# Two Helices on a Leucine Strip Edged with Arginine and Lysine

## The Chemical Problem

The target is a MOSC domain-containing protein from Archaea. The site considered here joins two kinds of surface: a narrow greasy strip of leucine and alanine, and a border rich in positive charge. A binder has to bury oily side chains against the first while answering the charges of the second, and the two lie close together. Every structure and every binding effect described here is computed; none has been measured in a laboratory.

Target sequence: MTETDDLIEGQILLLTAAKASVPPERLPDLVDRAQTLLAPRRERYRREFERAYTDADREMFLVNWGHWDDLGEELELTERETAAVRRAHEEQVRRIGRRQDREGEFETAFEIREPVLIGR

Starting binder, a minibinder of 85 residues: SQKEEELKEDLKEYKKELKEIKKRYKGNDVSEQDLKVVKAILIMVEKVIAEHPDVDPELIEEFKKFIEELKKLIKKLEKKFKKNQ

Here is the predicted structure of the unmutated complex.
């Protein structure tokens, strides 16, 4: 099971928590809770959504807008908490894009879809 | 090295973030969340110096200069928000 640091880097979590007014120790826990829900769904995501990135630790799926709201409801998160987790996934993907020279591709994708990272 | 390129990219992104916060400060549109963000950036860049002593000394000096810039802005923001409390 992928650890939180392998899925979303600590610097992304710290900045995201600060911007979202979520305690810095809280956001990693929320990301981990989301992974507990998402990991069993990995095969369903592979069938239903475009997988736009993969590496040794994680896969990234492009889901429809509103998908994180649905996940937030399943996880019983507040809207603020849901937005923080969604943002952490998005910011990590943007960082991947910059390092992979795919920043423009991902920016275009995010105009109409949301990213979901699922650990391997 | 690949690690030095990653650190250079990180510093570039932190500088972009700080530039936007400074712009909001000048426009009297800065918030307490902006202060939290600047403090978070300071923590991360201080960690770079502690964890990567062997990288290019010129890059380390860039990080050190940026740390001083962050500390100056934090002082200004703390003064601003203490007055408003």
């Amino acid at each position: 099971m992928t650890e939180t640091d392998d899925l979303i880097e600590g610097q992304i979590l710290l900045l995201t928590a600060a911007k979202a007014s979520v305690p810095p120790e809280r956001l990693p826990d929320l990301v981990d809770r989301a992974q507990t829900l998402l990991a069993p769904r990995r095969e369903r995501y592979r069938r239903e959504f475009e997988r736009a990135y993969t590496d040794a630790d994680r896969e990234m799926f492009l889901v429809n807008w509103g998908h994180w709201d649905d996940l937030g409801e399943e996880l019983e998160l507040t809207e603020r908490e849901t937005a923080a987790v969604r943002r952490a996934h998005e910011e990590q993907v943007r960082r991947i894009g910059r390092r992979q020279d795919r920043e423009g591709e991902f920016e275009t994708a995010f105009e109409i879809r949301e990213p979901v990272l699922i650990g391997r | 090295s690949q690690k030095e390129e990653e650190l250079k990219e990180d510093l570039k992104e932190y500088k972009k973030e700080l530039k936007e916060i400074k712009k909001r400060y000048k426009g009297n549109d800065v918030s307490e969340q902006d202060l939290k963000v600047v403090k978070a950036i300071l923590i991360m860049v201080e960690k770079v110096i502690a964890e990567h002593p062997d990288v290019d000394p010129e890059l380390i000096e860039e990080f050190k200069k940026f740390i001083e810039e962050l500390k100056k802005l934090i002082k200004k923001l703390e003064k601003k928000f203490k007055k408003n409390q």

On the target, L14, L15 and A18 form the greasy strip, with Q11 near one end and K19 and S21 near the other. R95, R98 and R99 supply most of the positive charge. The starting binder meets this site with two helices. On helix 1, E6 pairs with R99, D10 with R95 and E17 with K19, while E13 lies against R98 and Y14 hydrogen-bonds to Q11. On helix 2, V37 covers A18 and K19, A40 and I43 sit on L14, and M44 reaches Q11, L14 and L15. This binder is the first incumbent, the design to which each new one is compared.

## Helix 1 Along the Polar Edge

The first design carries Y14T/E17D. In the incumbent, Y14 hydrogen-bonds to the target's Q11 and E17 forms a salt bridge with K19. For the binder carrying Y14T/E17D, the association with the target is predicted to be strongly disfavored relative to the incumbent. The model settles on no reliable placement, so new contacts can't be read. Threonine is much smaller than tyrosine and may fail to reach Q11, but the pair doesn't show which mutation matters.

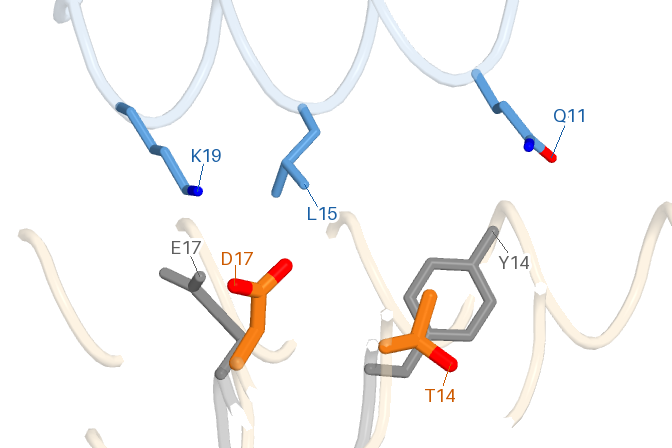
Close-up of Y14T/E17D near the target's Q11, L15 and K19 (blue), with old side chains in gray and new ones in orange. In every panel, a dashed line is a polar contact in that particular model; only those that persist from model to model count as bonds in the text.

The next design, D10W/E17H, alters two acids on helix 1: D10, paired with R95, and E17, paired with K19. The predicted binding outcome, with the incumbent as the point of comparison, is a large loss. Again the complex has no trustworthy pose. Both mutations remove a negative charge that faces a positive one, which probably hurts, though their shares can't be separated.

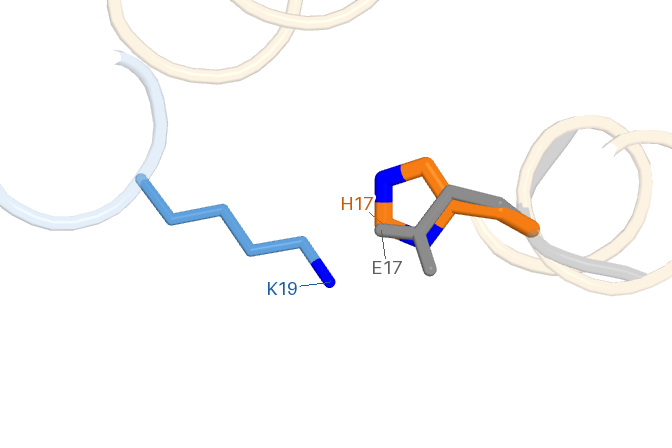
Close-up of E17H, laid onto the earlier design's pose, beside the target's K19.

E17D/I41L brings the shorter acid back, this time with a change on helix 2. E17 holds K19, and I41 only grazes L15. In this variant, the modelled bond with the target is about as strong as in the incumbent, which stays in place. D17 keeps the salt bridge to K19, and L41 now rests against L15. Aspartate carries the same charge as glutamate, which likely explains why the exchange is tolerated here.

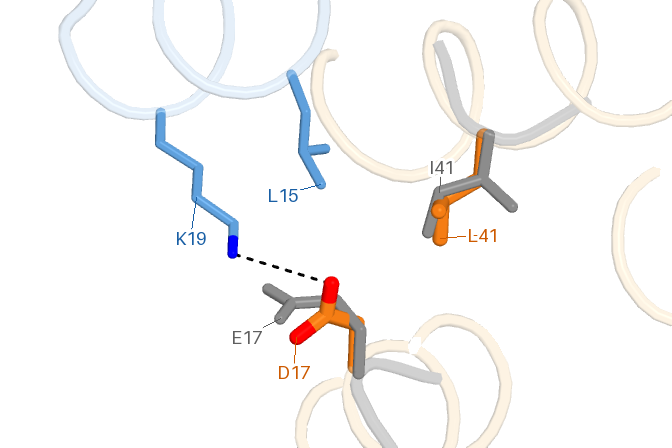
Close-up of E17D/I41L with the target's L15 and K19.

E13S/K15Q stays on helix 1. E13 lies against the target's R98, while K15 has no steady contact. For this binder, the association with the target is predicted to be disfavored relative to the incumbent. S13 no longer holds on to the target, and Q15 touches it no more than K15 did. The likelier cause is the loss of E13, whose negative charge suits an arginine neighborhood.

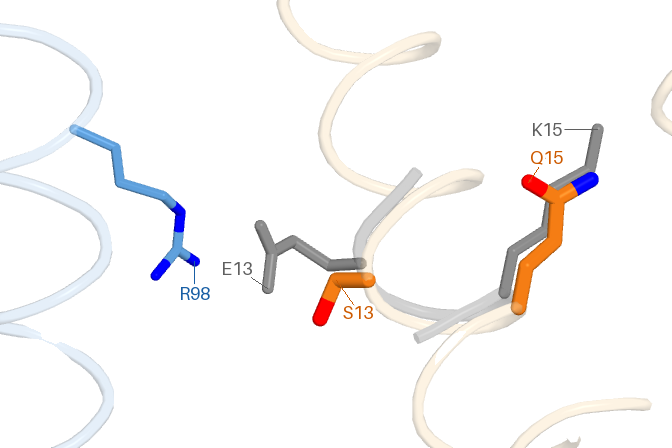
Close-up of E13S/K15Q with the target's R98.

## Helix 2, from the Lysine End to the Leucines

Q33R/M44I changes both ends of the helix 2 contact surface. Q33 just brushes A18 and S21; M44 covers Q11, L14 and L15. The predicted binding outcome, measured against the incumbent, is a large gain, and both mutations are carried forward. R33 lies along K19 and hydrogen-bonds to S21, while I44 keeps Q11 and L14 but gives up L15. Arginine's length probably helps it reach these residues. Like charges don't attract, so charge is no explanation for its place beside K19. The share owed to M44I remains open.

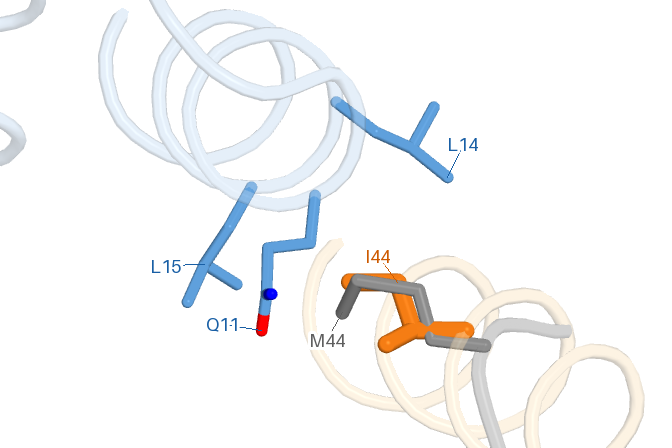
Close-up of M44I with the target's Q11, L14 and L15.

Y14H/A40G is built on that new incumbent. Y14 hydrogen-bonds to Q11, and A40 makes light contact with L14 and A18. In the Y14H/A40G variant, the bond with the target is predicted to be weaker than in the incumbent. H14 merely skims Q11 and L15, without the hydrogen bond, and G40 has only slight contact with L14 and L15. I44 picks up L15, evidently not enough to compensate. Losing the polar link to Q11 is a plausible cause, but glycine also removes a methyl group from the greasy side.

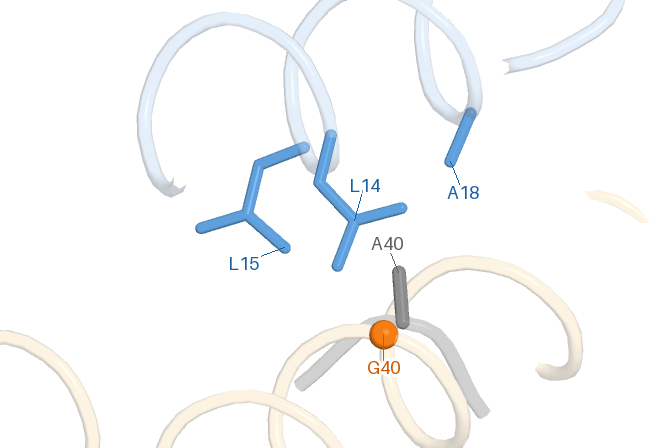
Close-up of A40G with the target's L14, L15 and A18.

K47N/D54N moves away from the contact surface. K47, on helix 2, and D54, in the loop after it, have no steady contact with the target. For this binder, the association with the target is predicted to be on par with the incumbent, which is kept. Neither asparagine gains a contact. With both positions away from the target, little effect is to be expected.

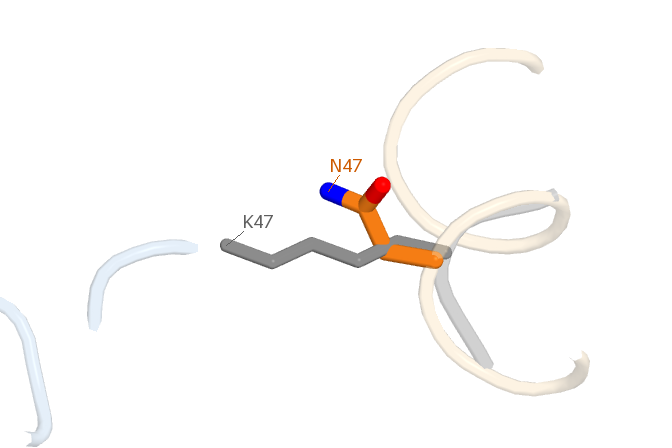
Close-up of K47N, where no target residue is near enough to be drawn.

Q2R/R33D returns to the lysine end. Q2, near the start of helix 1, has no steady contact; R33 lies along K19 and hydrogen-bonds to S21. The predicted binding outcome, next to the incumbent, is a loss. R2 gains nothing, and D33 keeps the hydrogen bond to S21 but no longer covers K19. Aspartate has the charge to attract a lysine, yet no salt bridge appears; its short side chain may be the limitation.

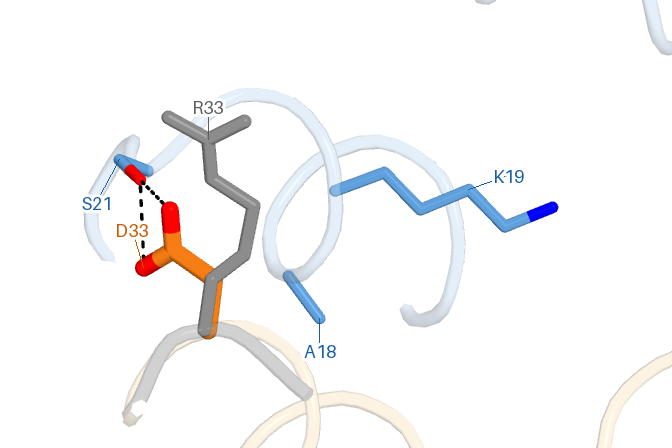
Close-up of R33D with the target's A18, K19 and S21.

## The Arginine Cluster and the Lysine

E9Y/K39Q tests a position facing the arginines. E9 forms a salt bridge with R99, and K39, on helix 2, has no steady contact. In the E9Y/K39Q variant, the bond with the target is predicted to be stronger than in the incumbent, so both mutations are carried forward. Y9 trades the salt bridge for packing against R98, Q39 remains without contact, and I41 now rests on L15. An aromatic ring can pack well on an arginine side chain, and E9Y is the more likely source of the gain, since position 39 touches nothing.

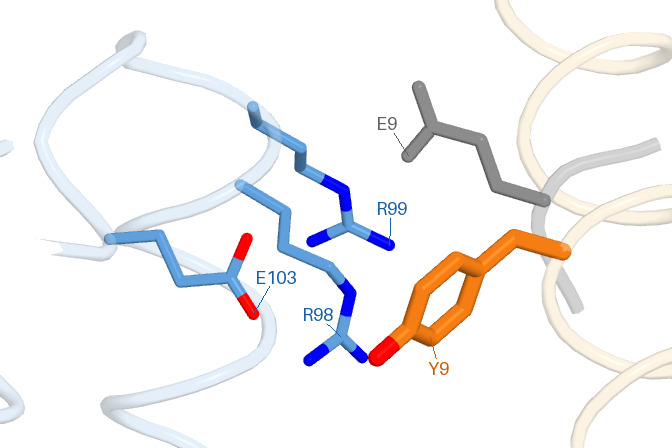
Close-up of E9Y with the target's R98, R99 and E103.

E17R/R33V changes both binder residues next to K19: E17, which forms a salt bridge with it, and R33, which lies along it. For this binder, the association with the target is predicted to be strongly disfavored relative to the incumbent. No dependable pose emerges, so the new side chains can't be assigned contacts. R17 would set positive charge against positive charge, a likely problem, while the contribution of R33V stays unknown.

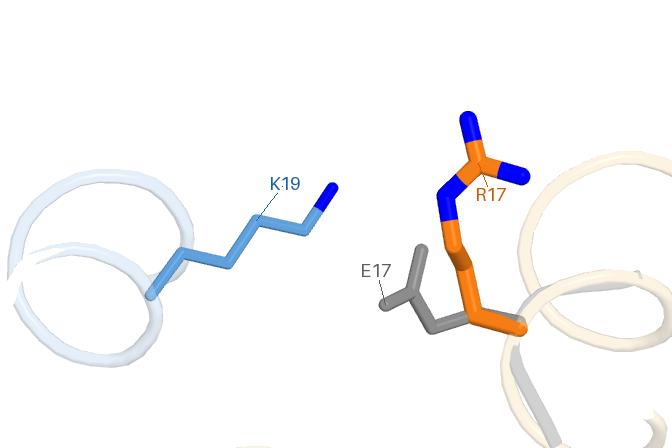
Close-up of E17R, laid onto the earlier design's pose, beside the target's K19.

Y9R/I44L pairs the arginine side with the greasy strip. Y9 packs against R98; I44 covers Q11 and L14. The predicted binding outcome, compared with the incumbent, is a large loss. R9 has no steady contact, E6 loses its salt bridge with R95, and I41 lets go of L15. E13 does gain a salt bridge with R98, and L44 adds L15 to its contacts. A positive side chain is poorly suited to a cluster of arginines, which makes Y9R the likelier burden.

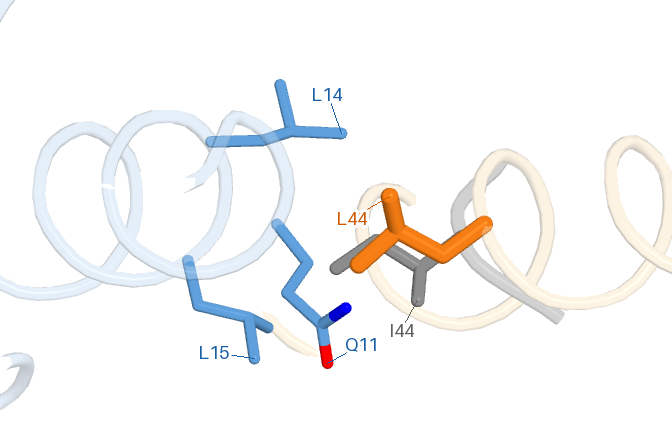
Close-up of I44L with the target's Q11, L14 and L15.

Y9A/E17Q shortens one contact and neutralizes another: Y9 against R98, and E17 in its salt bridge with K19. In this variant, the modelled bond with the target is far weaker than in the incumbent. A9 reaches nothing steadily, and Q17 keeps only a hydrogen bond to K19. The E6 salt bridge with R95 and the I41 contact with L15 also disappear. One mutation removes an aromatic ring and the other a negative charge; either could be costly, and the pair can't divide the blame.

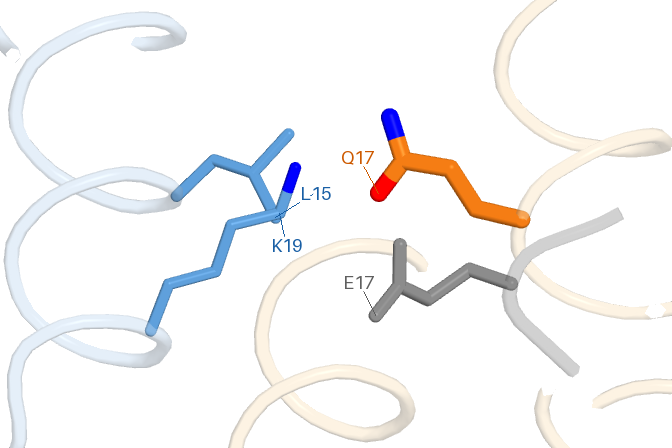
Close-up of E17Q with the target's L15 and K19.

## Acid and Aliphatic Side Chains Together

E17D/I44L makes two conservative changes, at the salt bridge to K19 and at the I44 contact with Q11 and L14. For this binder, the association with the target is predicted to be on par with the incumbent, which remains. D17 keeps its salt bridge, and L44 covers the same two residues. D10 gains a hydrogen bond to Q11 and R33 one to S21, while I41 loses L15. Charge is preserved at one position and greasiness at the other, which fits the even result. It also strengthens the suspicion that Y9R, not I44L, burdened the earlier design.

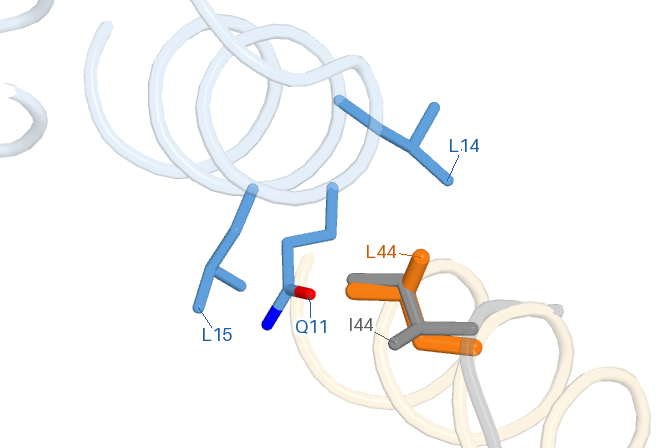
Close-up of I44L with the target's Q11, L14 and L15.

Q2A/A40M removes a polar side chain that grazes R99 and enlarges A40, which sits on L14. The predicted binding outcome, with the incumbent as the yardstick, is a loss. A2 loses the faint touch on R99, yet M40 covers both L14 and A18. More greasy contact would ordinarily look helpful, so the contacts don't explain this result.

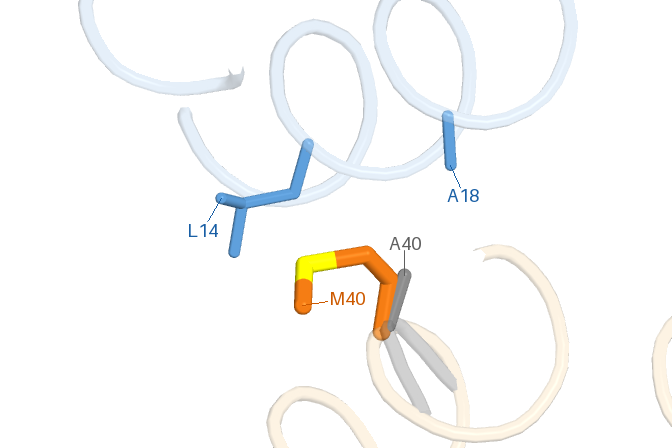
Close-up of A40M with the target's L14 and A18.

E17K/K36E swaps charges on both helices. E17 holds K19 through a salt bridge, and K36 only skims A18. In the E17K/K36E variant, the bond with the target is predicted to be far weaker than in the incumbent. The binder shifts on the surface. K17 lies against K19, hydrogen-bonds to its backbone and also to S21, while E36 has no steady contact. E13 turns to K19 and L15, and Y9 hydrogen-bonds to E91, but V37 loses K19, I41 loses L15 and I44 loses Q11. Placing lysine opposite lysine is the probable strain.

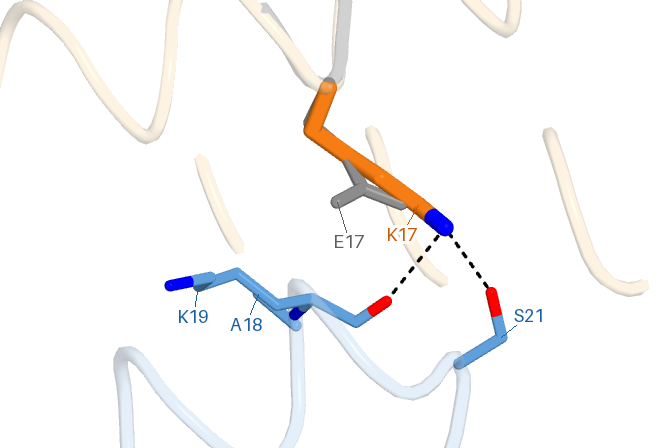
Close-up of E17K, with the old binder laid onto the new pose, near the target's A18, K19 and S21.

A40F/I44H alters two neighbors on the greasy face: A40, on L14, and I44, on Q11 and L14. For this binder, the association with the target is predicted to be disfavored relative to the incumbent. The pose shifts again. F40 covers L14 and P24, and H44 covers G10, Q11 and L14. E13 gains L15 and a salt bridge with K19, but E17 gives up K19 for A18, E6 loses R95 and V37 loses K19. The bulk of phenylalanine may force the shift, though histidine's polarity could contribute.

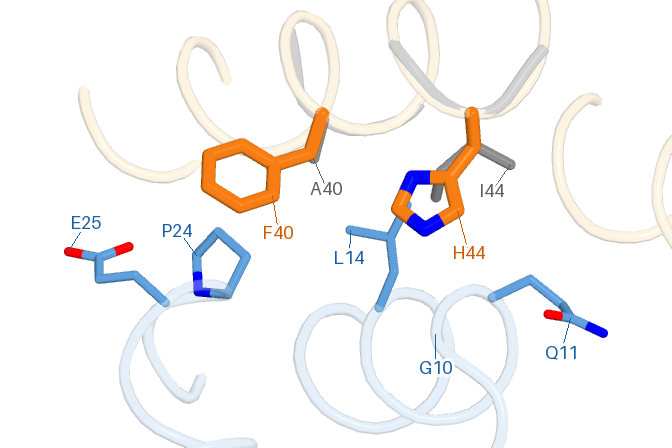
Close-up of A40F/I44H, with the old binder laid onto the new pose, near the target's G10, Q11, L14, P24 and E25.

## The Acidic Start of Helix 1

E6D/D10S changes two acids that face arginines. E6 bridges both R95 and R99 and lies against R99; D10 pairs with R95. The predicted binding outcome, set against the incumbent, is a loss. D6 keeps only the salt bridge with R99, and S10 replaces its salt bridge with a hydrogen bond to R95. Less charge pairing with the arginines is the likely reason, shared between the two mutations in unknown proportion.

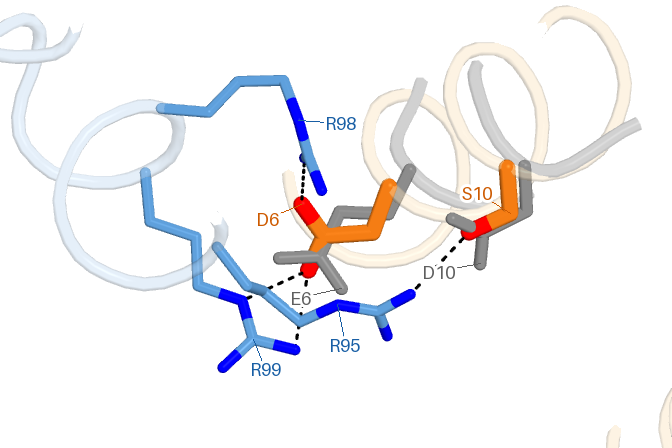
Close-up of E6D/D10S with the target's R95, R98 and R99.

The best design overall is therefore the starting binder with Q33R, M44I, E9Y and K39Q, predicted to bind far more strongly than the start.

Final binder: SQKEEELKYDLKEYKKELKEIKKRYKGNDVSERDLKVVQAILIIVEKVIAEHPDVDPELIEEFKKFIEELKKLIKKLEKKFKKNQ

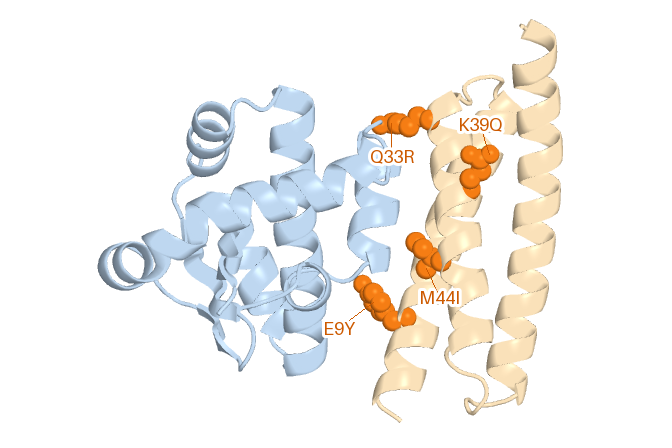
The whole final complex, target in pale blue and binder in pale orange, with the side chains that differ from the start as orange spheres.

## What This Target Wants from a Binder

The predictions favor a helix 1 that stays acidic where it meets positive charge. Position 17 wants a negative side chain for K19. Glutamate serves, and aspartate holds level in two designs, though it also appears in one failed pair. Histidine, arginine, glutamine and lysine all occur in designs with large predicted losses, each alongside another mutation. Glutamate at 6 and 13 and aspartate at 10 also look worth keeping near the arginines.

Position 9 is the exception among these acids. Tyrosine, packed against R98, is favored over glutamate, while arginine and alanine there accompany large losses. At position 14, tyrosine's hydrogen bond to Q11 seems worth protecting.

On helix 2, position 33 favors a long arginine that can lie along K19; aspartate and valine both appear in weaker designs. Position 44 favors an aliphatic side chain, with isoleucine and leucine close to interchangeable, while histidine comes with a loss. Position 40 is best left as alanine: glycine, methionine and phenylalanine all belong to weaker pairs, even where contacts increase. V37, I41 and I43 complete the greasy face, and leucine at 41 appears acceptable.

What the predictions warn against is positive charge at positions 9 and 17, lost acids opposite the arginines, and added bulk at position 40. Because the mutations came in pairs, most of these lessons are strong suggestions, not isolated effects.